# A nanobody interface with a DUF6973 domain-containing protein

The target, a DUF6973 domain-containing protein from Dokdonia, has the sequence: MNVWAVVKSMDFKQLWSLFWLSARHPRFVIPTIRGTRKTVAICNKHYGKKQHLNGPENAFRHALWNMLIVHLSVRRGLPLQRSLAWAKRFTDLHEDFSPNAPLERAMDLHNNRVGRDLITSLCGQDEEQLVTQLLEMVPLSRKRTSLKEIQPCDTILVHLE

The starting binder is a nanobody (VHH): QVQLVETGGGLVQAGGSLRLSCVASGGLSGVVAVGWFRQAPGKERDFVAGILLRSNFTYYQDSVKGRFTISRDNAKNTVYLQMNSLKPEDTAVYYCKAVKRKGPNSWEYDEVWGRGTLVTVSS

The two are predicted to dock like this:
Amino acid sequence: MNVWAVVKSMDFKQLWSLFWLSARHPRFVIPTIRGTRKTVAICNKHYGKKQHLNGPENAFRHALWNMLIVHLSVRRGLPLQRSLAWAKRFTDLHEDFSPNAPLERAMDLHNNRVGRDLITSLCGQDEEQLVTQLLEMVPLSRKRTSLKEIQPCDTILVHLE
Amino acid sequence: QVQLVETGGGLVQAGGSLRLSCVASGGLSGVVAVGWFRQAPGKERDFVAGILLRSNFTYYQDSVKGRFTISRDNAKNTVYLQMNSLKPEDTAVYYCKAVKRKGPNSWEYDEVWGRGTLVTVSS
């Protein structure tokens, strides 16, 4: 996900929402850009276009994205709980902009949360260790086929295909 | 190559305990993660518990949290699933799955399944 490509694809309402969110939370902007760029680079290296489908590779992308935003924010001295709240707000906004079916949206929101939950359990580890552990979880992810099956308290990556 | 054999299944009364073993012939060298899955009659195989072997990080399906514990013994090349407070809905064939790196510096993984062991929990 190129930051400029994302910005160019956004309509005025989306840009306005992004602007106000960023203006209210300026210290999170740099870690968010860096986390997004690192997520794109890692996913392109390992998965290519598969990361944009509904398989385990997409689950990894969403979890890693949230994980890296929080990790880099904490490394810049921002408090963990505020960094988790920011990552949730920012990635929820992204999901609101996406024209996804309700099941796909539920899957993406779930995997975003898994990434945030995992970073709280894995604190103190460096970026390479975080990425490696998440990569190892991908072959153990679970397939879900309905909204009912996607549990909000579940810390397991989920995918549709 | 790694071959997995599950043992420890059987018949147990509700509220009872069992310990499943997943023995890796050829060893756990190169294995980075192990998971337990189960398949109840008429259902698809579903995740139960996982362990990342480098960090010993463990995680579980919500329905088994607090009742099941995944662990490993590197000396015996074995991963265990301790199942306590068993319920009739835990009845299934239990499989272990190993995730192995294709090479020492590879980001690609091979996945190996065991043959399964039946667990029956009677009411």
């Amino acid at each position: 996900m190129n930051v400029w490509a994302v910005v160019k694809s956004m309509d005025f309402k989306q840009l306005w929402s992004l602007f106000w969110l960023s203006a209210r939370h300026p210290r999170f902007v740099i870690p968010t850009i860096r986390g997004t760029r690192k997520t794109v680079a890692i996913c392109n290296k390992h998965y290519g276009k598969k990361q944009h489908l509904n398989g385990p590779e997409n689950a990894f992308r969403h979890a890693l994205w949230n994980m890296l935003i929080v990790h880099l924010s904490v490394r810049r001295g921002l408090p963990l709980q505020r960094s988790l709240a920011w990552a949730k707000r920012f990635t929820d906004l992204h999901e609101d902009f996406s024209p996804n079916a309700p099941l796909e949206r539920a899957m993406d929101l779930h995997n975003n949360r898994v990434g945030r939950d995992l970073i709280t359990s894995l604190c103190g580890q460096d970026e390479e260790q975080l990425v490696t552990q998440l990569l190892e979880m991908v072959p153990l992810s679970r397939k879900r086929t309905s909204l009912k099956e996607i549990q909000p308290c579940d810390t397991i990556l989920v995918h549709l295909e | 190559q790694v071959q997995l054999v599950e043992t420890g299944g059987g018949l147990v009364q509700a509220g009872g305990s069992l310990r499943l073993s997943c023995v890796a012939s050829g060893g756990l060298s190169g294995v980075v993660a192990v998971g337990w899955f189960r398949q109840a009659p008429g259902k698809e195989r579903d995740f139960v518990a996982g362990i990342l072997l480098r960090s010993n990080f463990t995680y579980y399906q919500d329905s088994v949290k607090g009742r099941f514990t995944i662990s490993r013994d590197n000396a015996k090349n074995t991963v265990y699933l301790q199942m306590n407070s068993l319920k009739p809905e835990d009845t299934a064939v239990y499989y272990c799955k190993a995730v192995k790196r294709k090479g020492p510096n590879s980001w690609e993984y091979d996945e190996v399944w065991g043959r399964g062991t039946l667990v029956t929990v009677s009411s």

Numbering is sequential along each chain and follows no antibody scheme. The structures, like the changes in binding, are computed rather than measured.

The site centres on a helical stretch of the target that includes Q133, L135, E136, M137, P139 and L140. The binder's CDR1 meets target E136, its CDR2 spreads from this stretch to target L118, S121 and L122, and its CDR3 reaches target H46, L135 and P139. The framework touches target L140 and loops carrying R142, R144, D154 and I156. Each design is compared with the current lead, the best so far, which is initially the starting nanobody.

## The CDRs along the central helix

V32→A/G103→S/Y109→F is predicted to bind more strongly than the starting nanobody and becomes the current lead. The smaller A32 still touches target E136, while position 103 has no lasting contact in either form. Without its hydroxyl, the ring at 109 keeps target L135 and adds P139, both nonpolar. Nearby, binder W107 gains target I42, Y47 and F60. A better-seated CDR3 is a plausible explanation, though no single mutation can take the credit.

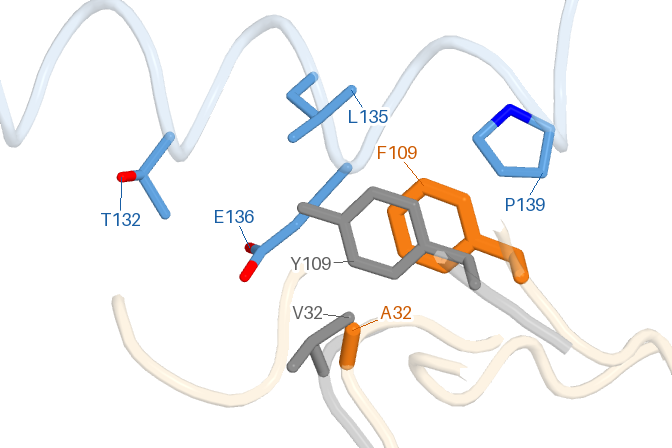
Y109→F and V32→A near target L135, E136 and P139, with old side chains in gray, new ones in orange and target residues in blue. Here and below, any dashes link polar atoms that lie close in one sampled model; the text counts only contacts that most of the models share.

A32→M/G50→S/Y59→F destabilizes the modelled complex and is set aside. M32 keeps target E136, S50 presses against target L140 where glycine only grazed it, and F59 adds target L140 and T155 to M137 and I156. However, binder F37 and F47 lose L140, and binder D46 loses its salt bridge to target R144. The new contacts may come at the framework's expense.

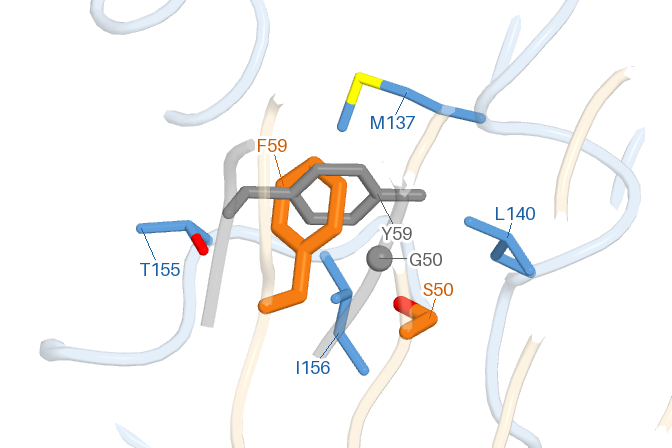
Y59→F and G50→S with target M137, L140, T155 and I156.

The predicted effect of Y59→H/W107→Y on binding is strongly unfavorable, so the current lead stands. In CDR3, W107 lay against target I42, H46, Y47, F60, V131 and L135, of which tyrosine retains only H46 and L135. The smaller, more polar ring probably cannot cover this largely hydrophobic patch. In CDR2, H59 also trades target M137 and I156 for L140 and T155.

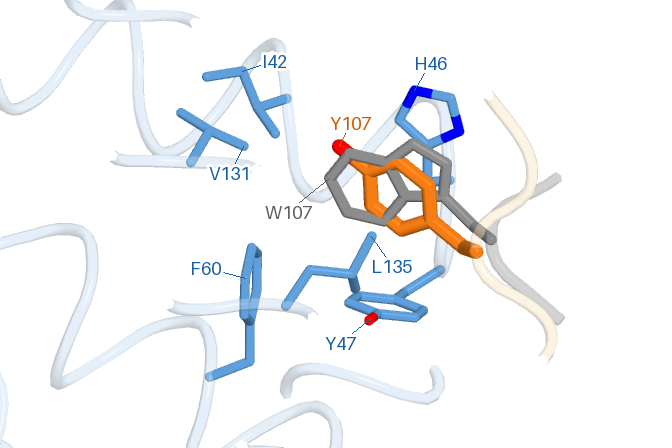
W107→Y with target I42, H46, Y47, F60, V131 and L135.

A33→Y/L52→K is likely a far poorer binder than the current lead and is dropped. The variant cannot be placed reliably, so only the old contacts offer clues. Binder A33 skimmed target E136 and L140, perhaps leaving too little room for a ring. Binder L52 rested on target Q133, E136 and M137, where a lysine might bury its charge.

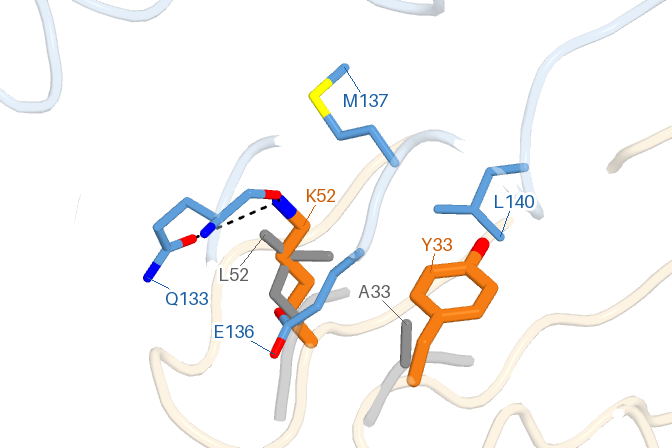
L52→K and A33→Y with target Q133, E136, M137 and L140.

Y59→H/V99→A is predicted to make a better binder, and both mutations are carried forward. H59 keeps target M137 but gives up I156, and A99 touches target P139 as valine did. Binder A33 gains target L140 and binder R45 forms a backbone hydrogen bond to target R142, although F47 and W107 lose some contacts. These mixed changes do not clearly explain the gain. Since Y59→H appears here too, its earlier partner W107→Y is the likelier cause of that design's decline.

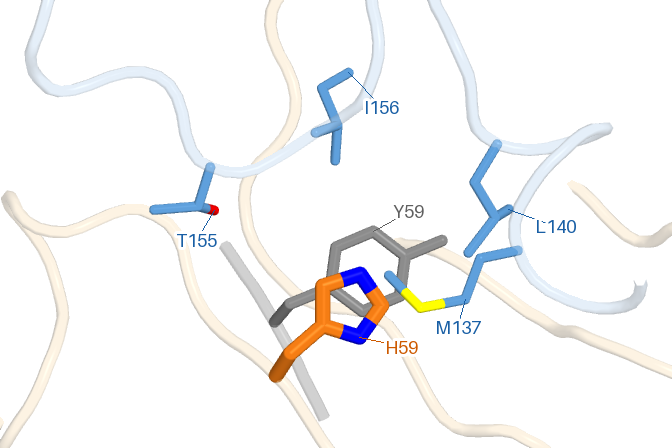
Y59→H with target M137, L140, T155 and I156.

## The surfaces around target Q133 and P139

Under S55→R/F109→L/E111→K, predicted affinity falls sharply, and the current lead is kept. No dependable binding geometry emerges. Binder S55 had hydrogen-bonded to target Q133, while F109 and E111 both touched target P139. The design replaces a small polar group with a long cation, removes a ring and reverses a charge, any of which could be responsible.

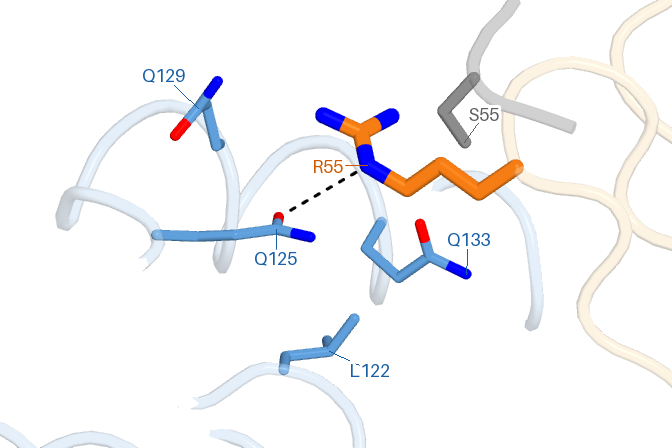
S55→R with target L122, Q125, Q129 and Q133.

G35→S/G50→S/F109→W is predicted to be roughly equivalent to the current lead and is not adopted. Position 35 still only brushes target L140, S50 makes fuller contact with it, and W109 keeps target P139 while adding E136. The binder shifts, with L52 gaining L140, F37 losing it and R45 losing its bond to target R142. A larger aromatic at 109 seems tolerable, with gains and losses perhaps cancelling.

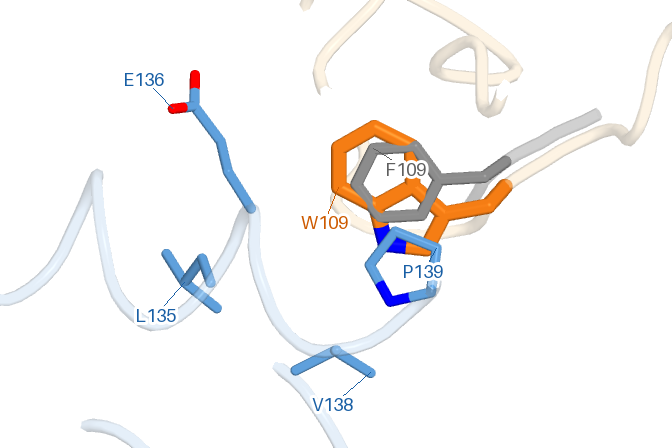
F109→W with target L135, E136, V138 and P139.

L52→E/K97→R greatly destabilizes the modelled complex and is discarded. Its placement is too uncertain to assign contacts. Glutamate at 52 would sit beside acidic target E136 and nonpolar M137, an unpromising setting for a negative charge. Arginine at 97 preserves the charge but may not reproduce lysine's hydrogen bond to the backbone of target P139.

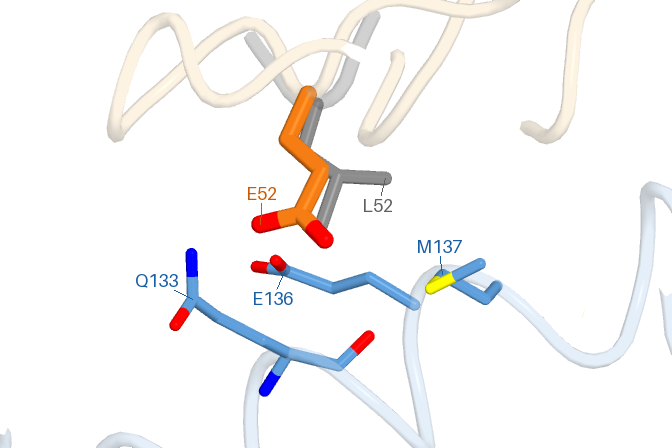
L52→E, with the variant laid onto the earlier design's pose, beside target Q133, E136 and M137.

For R54→I/F109→D, the computed effect on binding is highly unfavorable, and neither mutation is kept. Again the binding geometry is unresolved. In the current lead, binder R54 touches target T132 and forms a salt bridge with E136, which isoleucine cannot do. Aspartate at 109 replaces the ring against target P139 with a short anion, probably a poor match for proline's hydrocarbon surface.

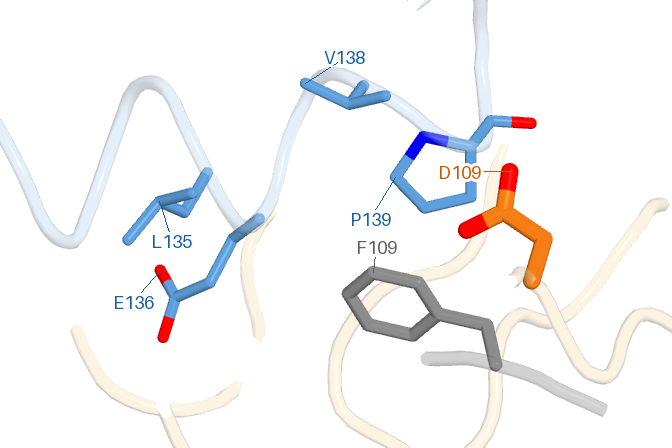
F109→D, with the variant laid onto the earlier design's pose, beside target L135, E136, V138 and P139.

## CDR1 and CDR2 at target E136 and L140

A33→V/R54→K is likely a better binder and takes over as the current lead. A33 contacted target L140, whereas the branched V33 spans E136, P139 and L140. K54 has no persistent contact, so the salt bridge from this position to target E136 is evidently dispensable here. Binder F47 regains target L140, F57 gains M137 and Q61 gains D154. Better nonpolar filling at 33 is the natural inference, although valine is not tested alone.

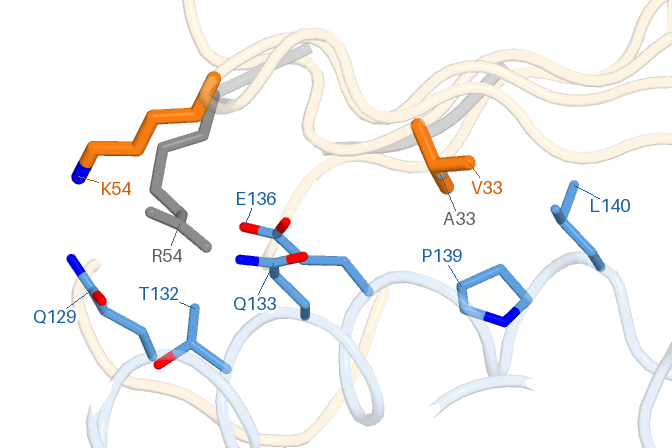
A33→V and R54→K with target Q129, T132, Q133, E136, P139 and L140.

A32→V/V33→S is predicted to leave the nanobody a much poorer binder and is rejected. Position 32 touches target E136 either way. S33 keeps target L140 and hydrogen-bonds to the E136 backbone, but loses P139. Farther off, binder H59 and Q61 lose hydrogen bonds to the target's T155 backbone and D154, respectively. The new polar bond apparently does not make up for these losses.

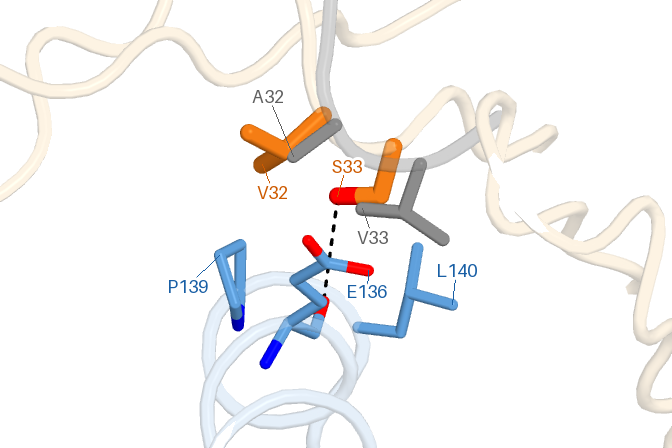
V33→S and A32→V with target E136, P139 and L140.

With V33→Q/L52→Y, expected affinity drops steeply, and the current lead remains. No trustworthy arrangement of the complex is obtained. Both mutations enlarge a compact aliphatic side chain and add a polar group, one facing target P139 and L140, the other Q133 and M137. Crowding against the helix is possible, but the two effects cannot be separated.

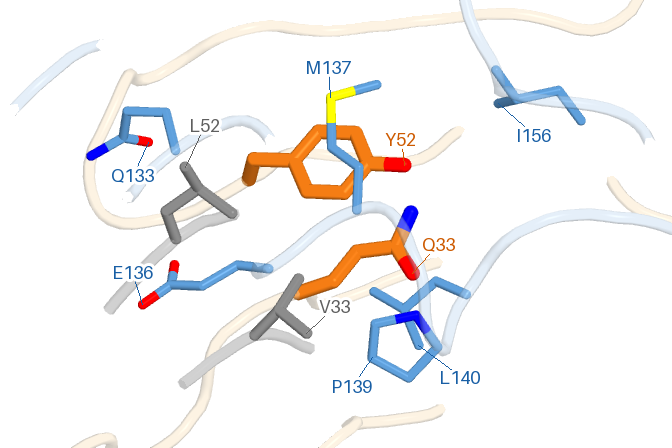
L52→Y and V33→Q with target Q133, E136, M137, P139, L140 and I156.

## The CDR3 and CDR2 flanks

W107→V/F109→K is predicted to bind far more weakly and is not retained. V107 merely grazes target K50, giving up tryptophan's whole hydrophobic patch and its hydrogen bond to target H46. K109 has no stable contact where phenylalanine covered target L135 and P139. Binder F57 also loses target L118, S121 and M137, despite a new salt bridge from binder R101 to target E136. The two CDR3 rings thus appear to help position the rest of the binder.

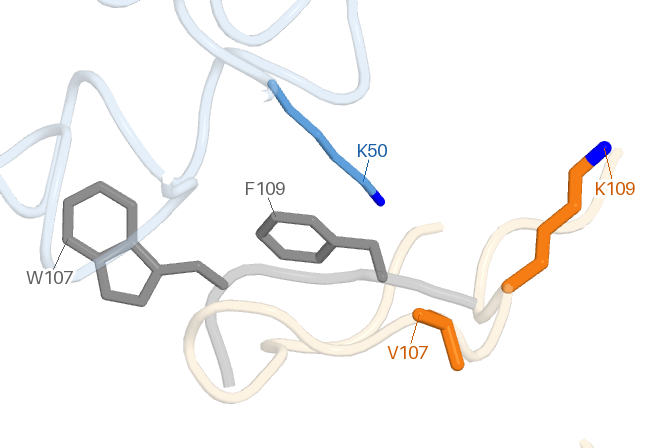
W107→V and F109→K, with the old binder laid onto the new pose, near target K50.

A32→V/A99→V, which restores two starting residues, destabilizes the predicted complex and is set aside. The valines touch the same target residues as the alanines, E136 and P139 respectively. Yet binder V33 loses both, and F47 loses target L140, even as R101 pairs with E136. The extra bulk may hold V33 away from the helix. The decline is milder than with A32→V/V33→S, suggesting that serine contributed there.

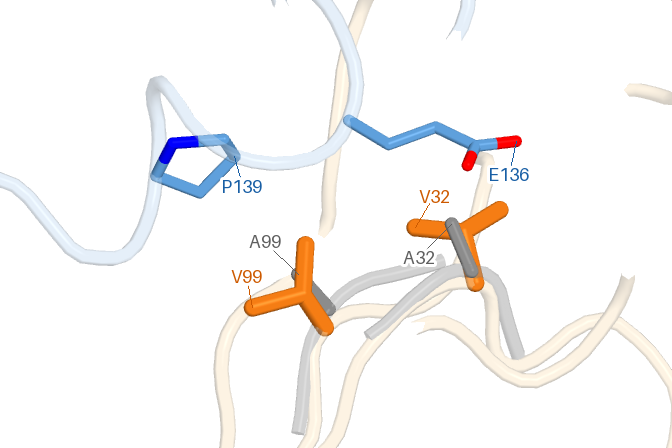
A32→V and A99→V with target E136 and P139.

The modelled effect of V34→G/L52→R/S55→P on binding is strongly unfavorable, leaving the current lead in place. R52 keeps target Q133 and forms a salt bridge with E136, but loses M137. Positions 34 and 55 remain marginal to target L140 and Q133, respectively, though glycine and proline could alter the loops' backbones. Every replacement of L52 accompanies a large predicted loss, which suggests that leucine's size and nonpolar surface matter, although it is never changed alone.

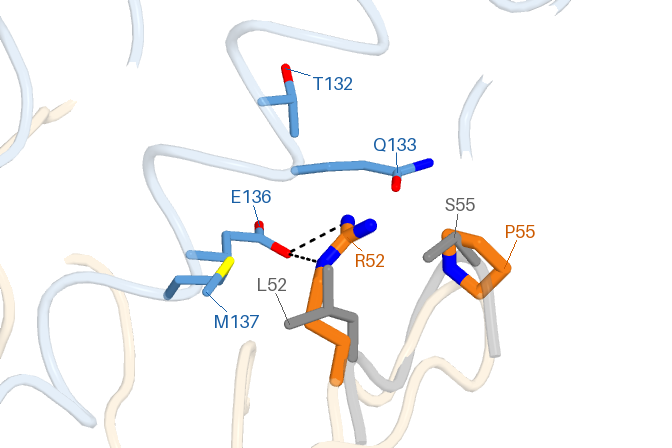
L52→R and S55→P with target T132, Q133, E136 and M137.

A32→R/F57→Y is likely on par with the current lead, which is retained. R32 adds a salt bridge to target E136, indicating that position 32 can accept a long side chain. Y57 hydrogen-bonds to target S121 and keeps L122, but loses L118 and M137. Binder W107 exchanges target I42, Y47 and its H46 hydrogen bond for T132 and E136. Polar gains may simply offset nonpolar losses.

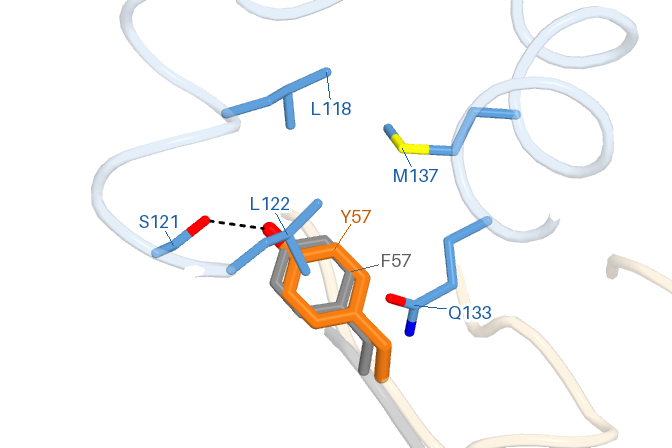
F57→Y with target L118, S121, L122, Q133 and M137.

## What the target asks of a binder

The best design overall carries V32→A/A33→V/R54→K/Y59→H/V99→A/G103→S/Y109→F. It has a confidently modelled interface and is predicted to bind far better than the starting nanobody.

Its sequence is: QVQLVETGGGLVQAGGSLRLSCVASGGLSGVAVVGWFRQAPGKERDFVAGILLKSNFTHYQDSVKGRFTISRDNAKNTVYLQMNSLKPEDTAVYYCKAAKRKSPNSWEFDEVWGRGTLVTVSS

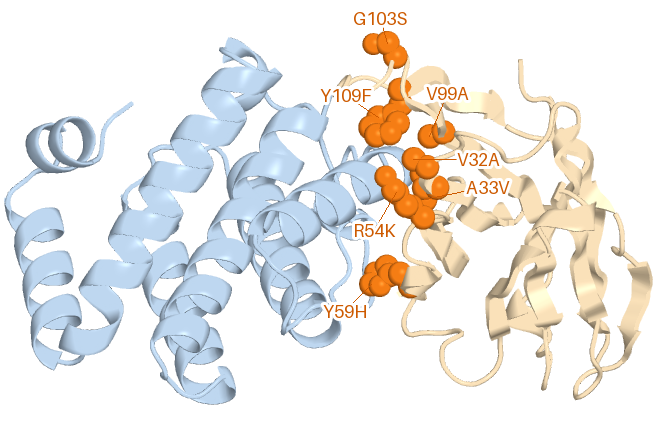
The whole final complex, with the target in pale blue, the binder in pale orange and side chains that differ from the start as orange spheres.

The predictions favor close nonpolar contact along the target's central helix, with aromatic residues on either flank. On the binder, that means a compact hydrophobic V33 against target P139 and L140, and L52 against target Q133 and M137. In CDR3, they favor tryptophan at 107 for the patch around target H46, Y47 and F60, and an aromatic at 109, such as phenylalanine, over L135 and P139. In CDR2, F57 covers target L118 and L122, with tyrosine apparently tolerated. Alanine is preferred to valine at 32 and 99, taken together.

Around this core, the favored design keeps binder F37 and F47 on target L140 and pairs binder D46 with target R144. Hydrogen bonds link binder K97 to the target's P139 backbone, and binder H59, Y60 and Q61 to the target's D154–T155 loop.

Because mutations come in groups, these preferences remain inferences. The predictions argue against shrinking W107, removing the ring at 109, placing polar or bulky residues at 33, and putting charged or aromatic residues at 52. They also discourage trading nonpolar contact for a salt bridge to target E136, since no design that gains such a bridge at that cost is predicted to bind better.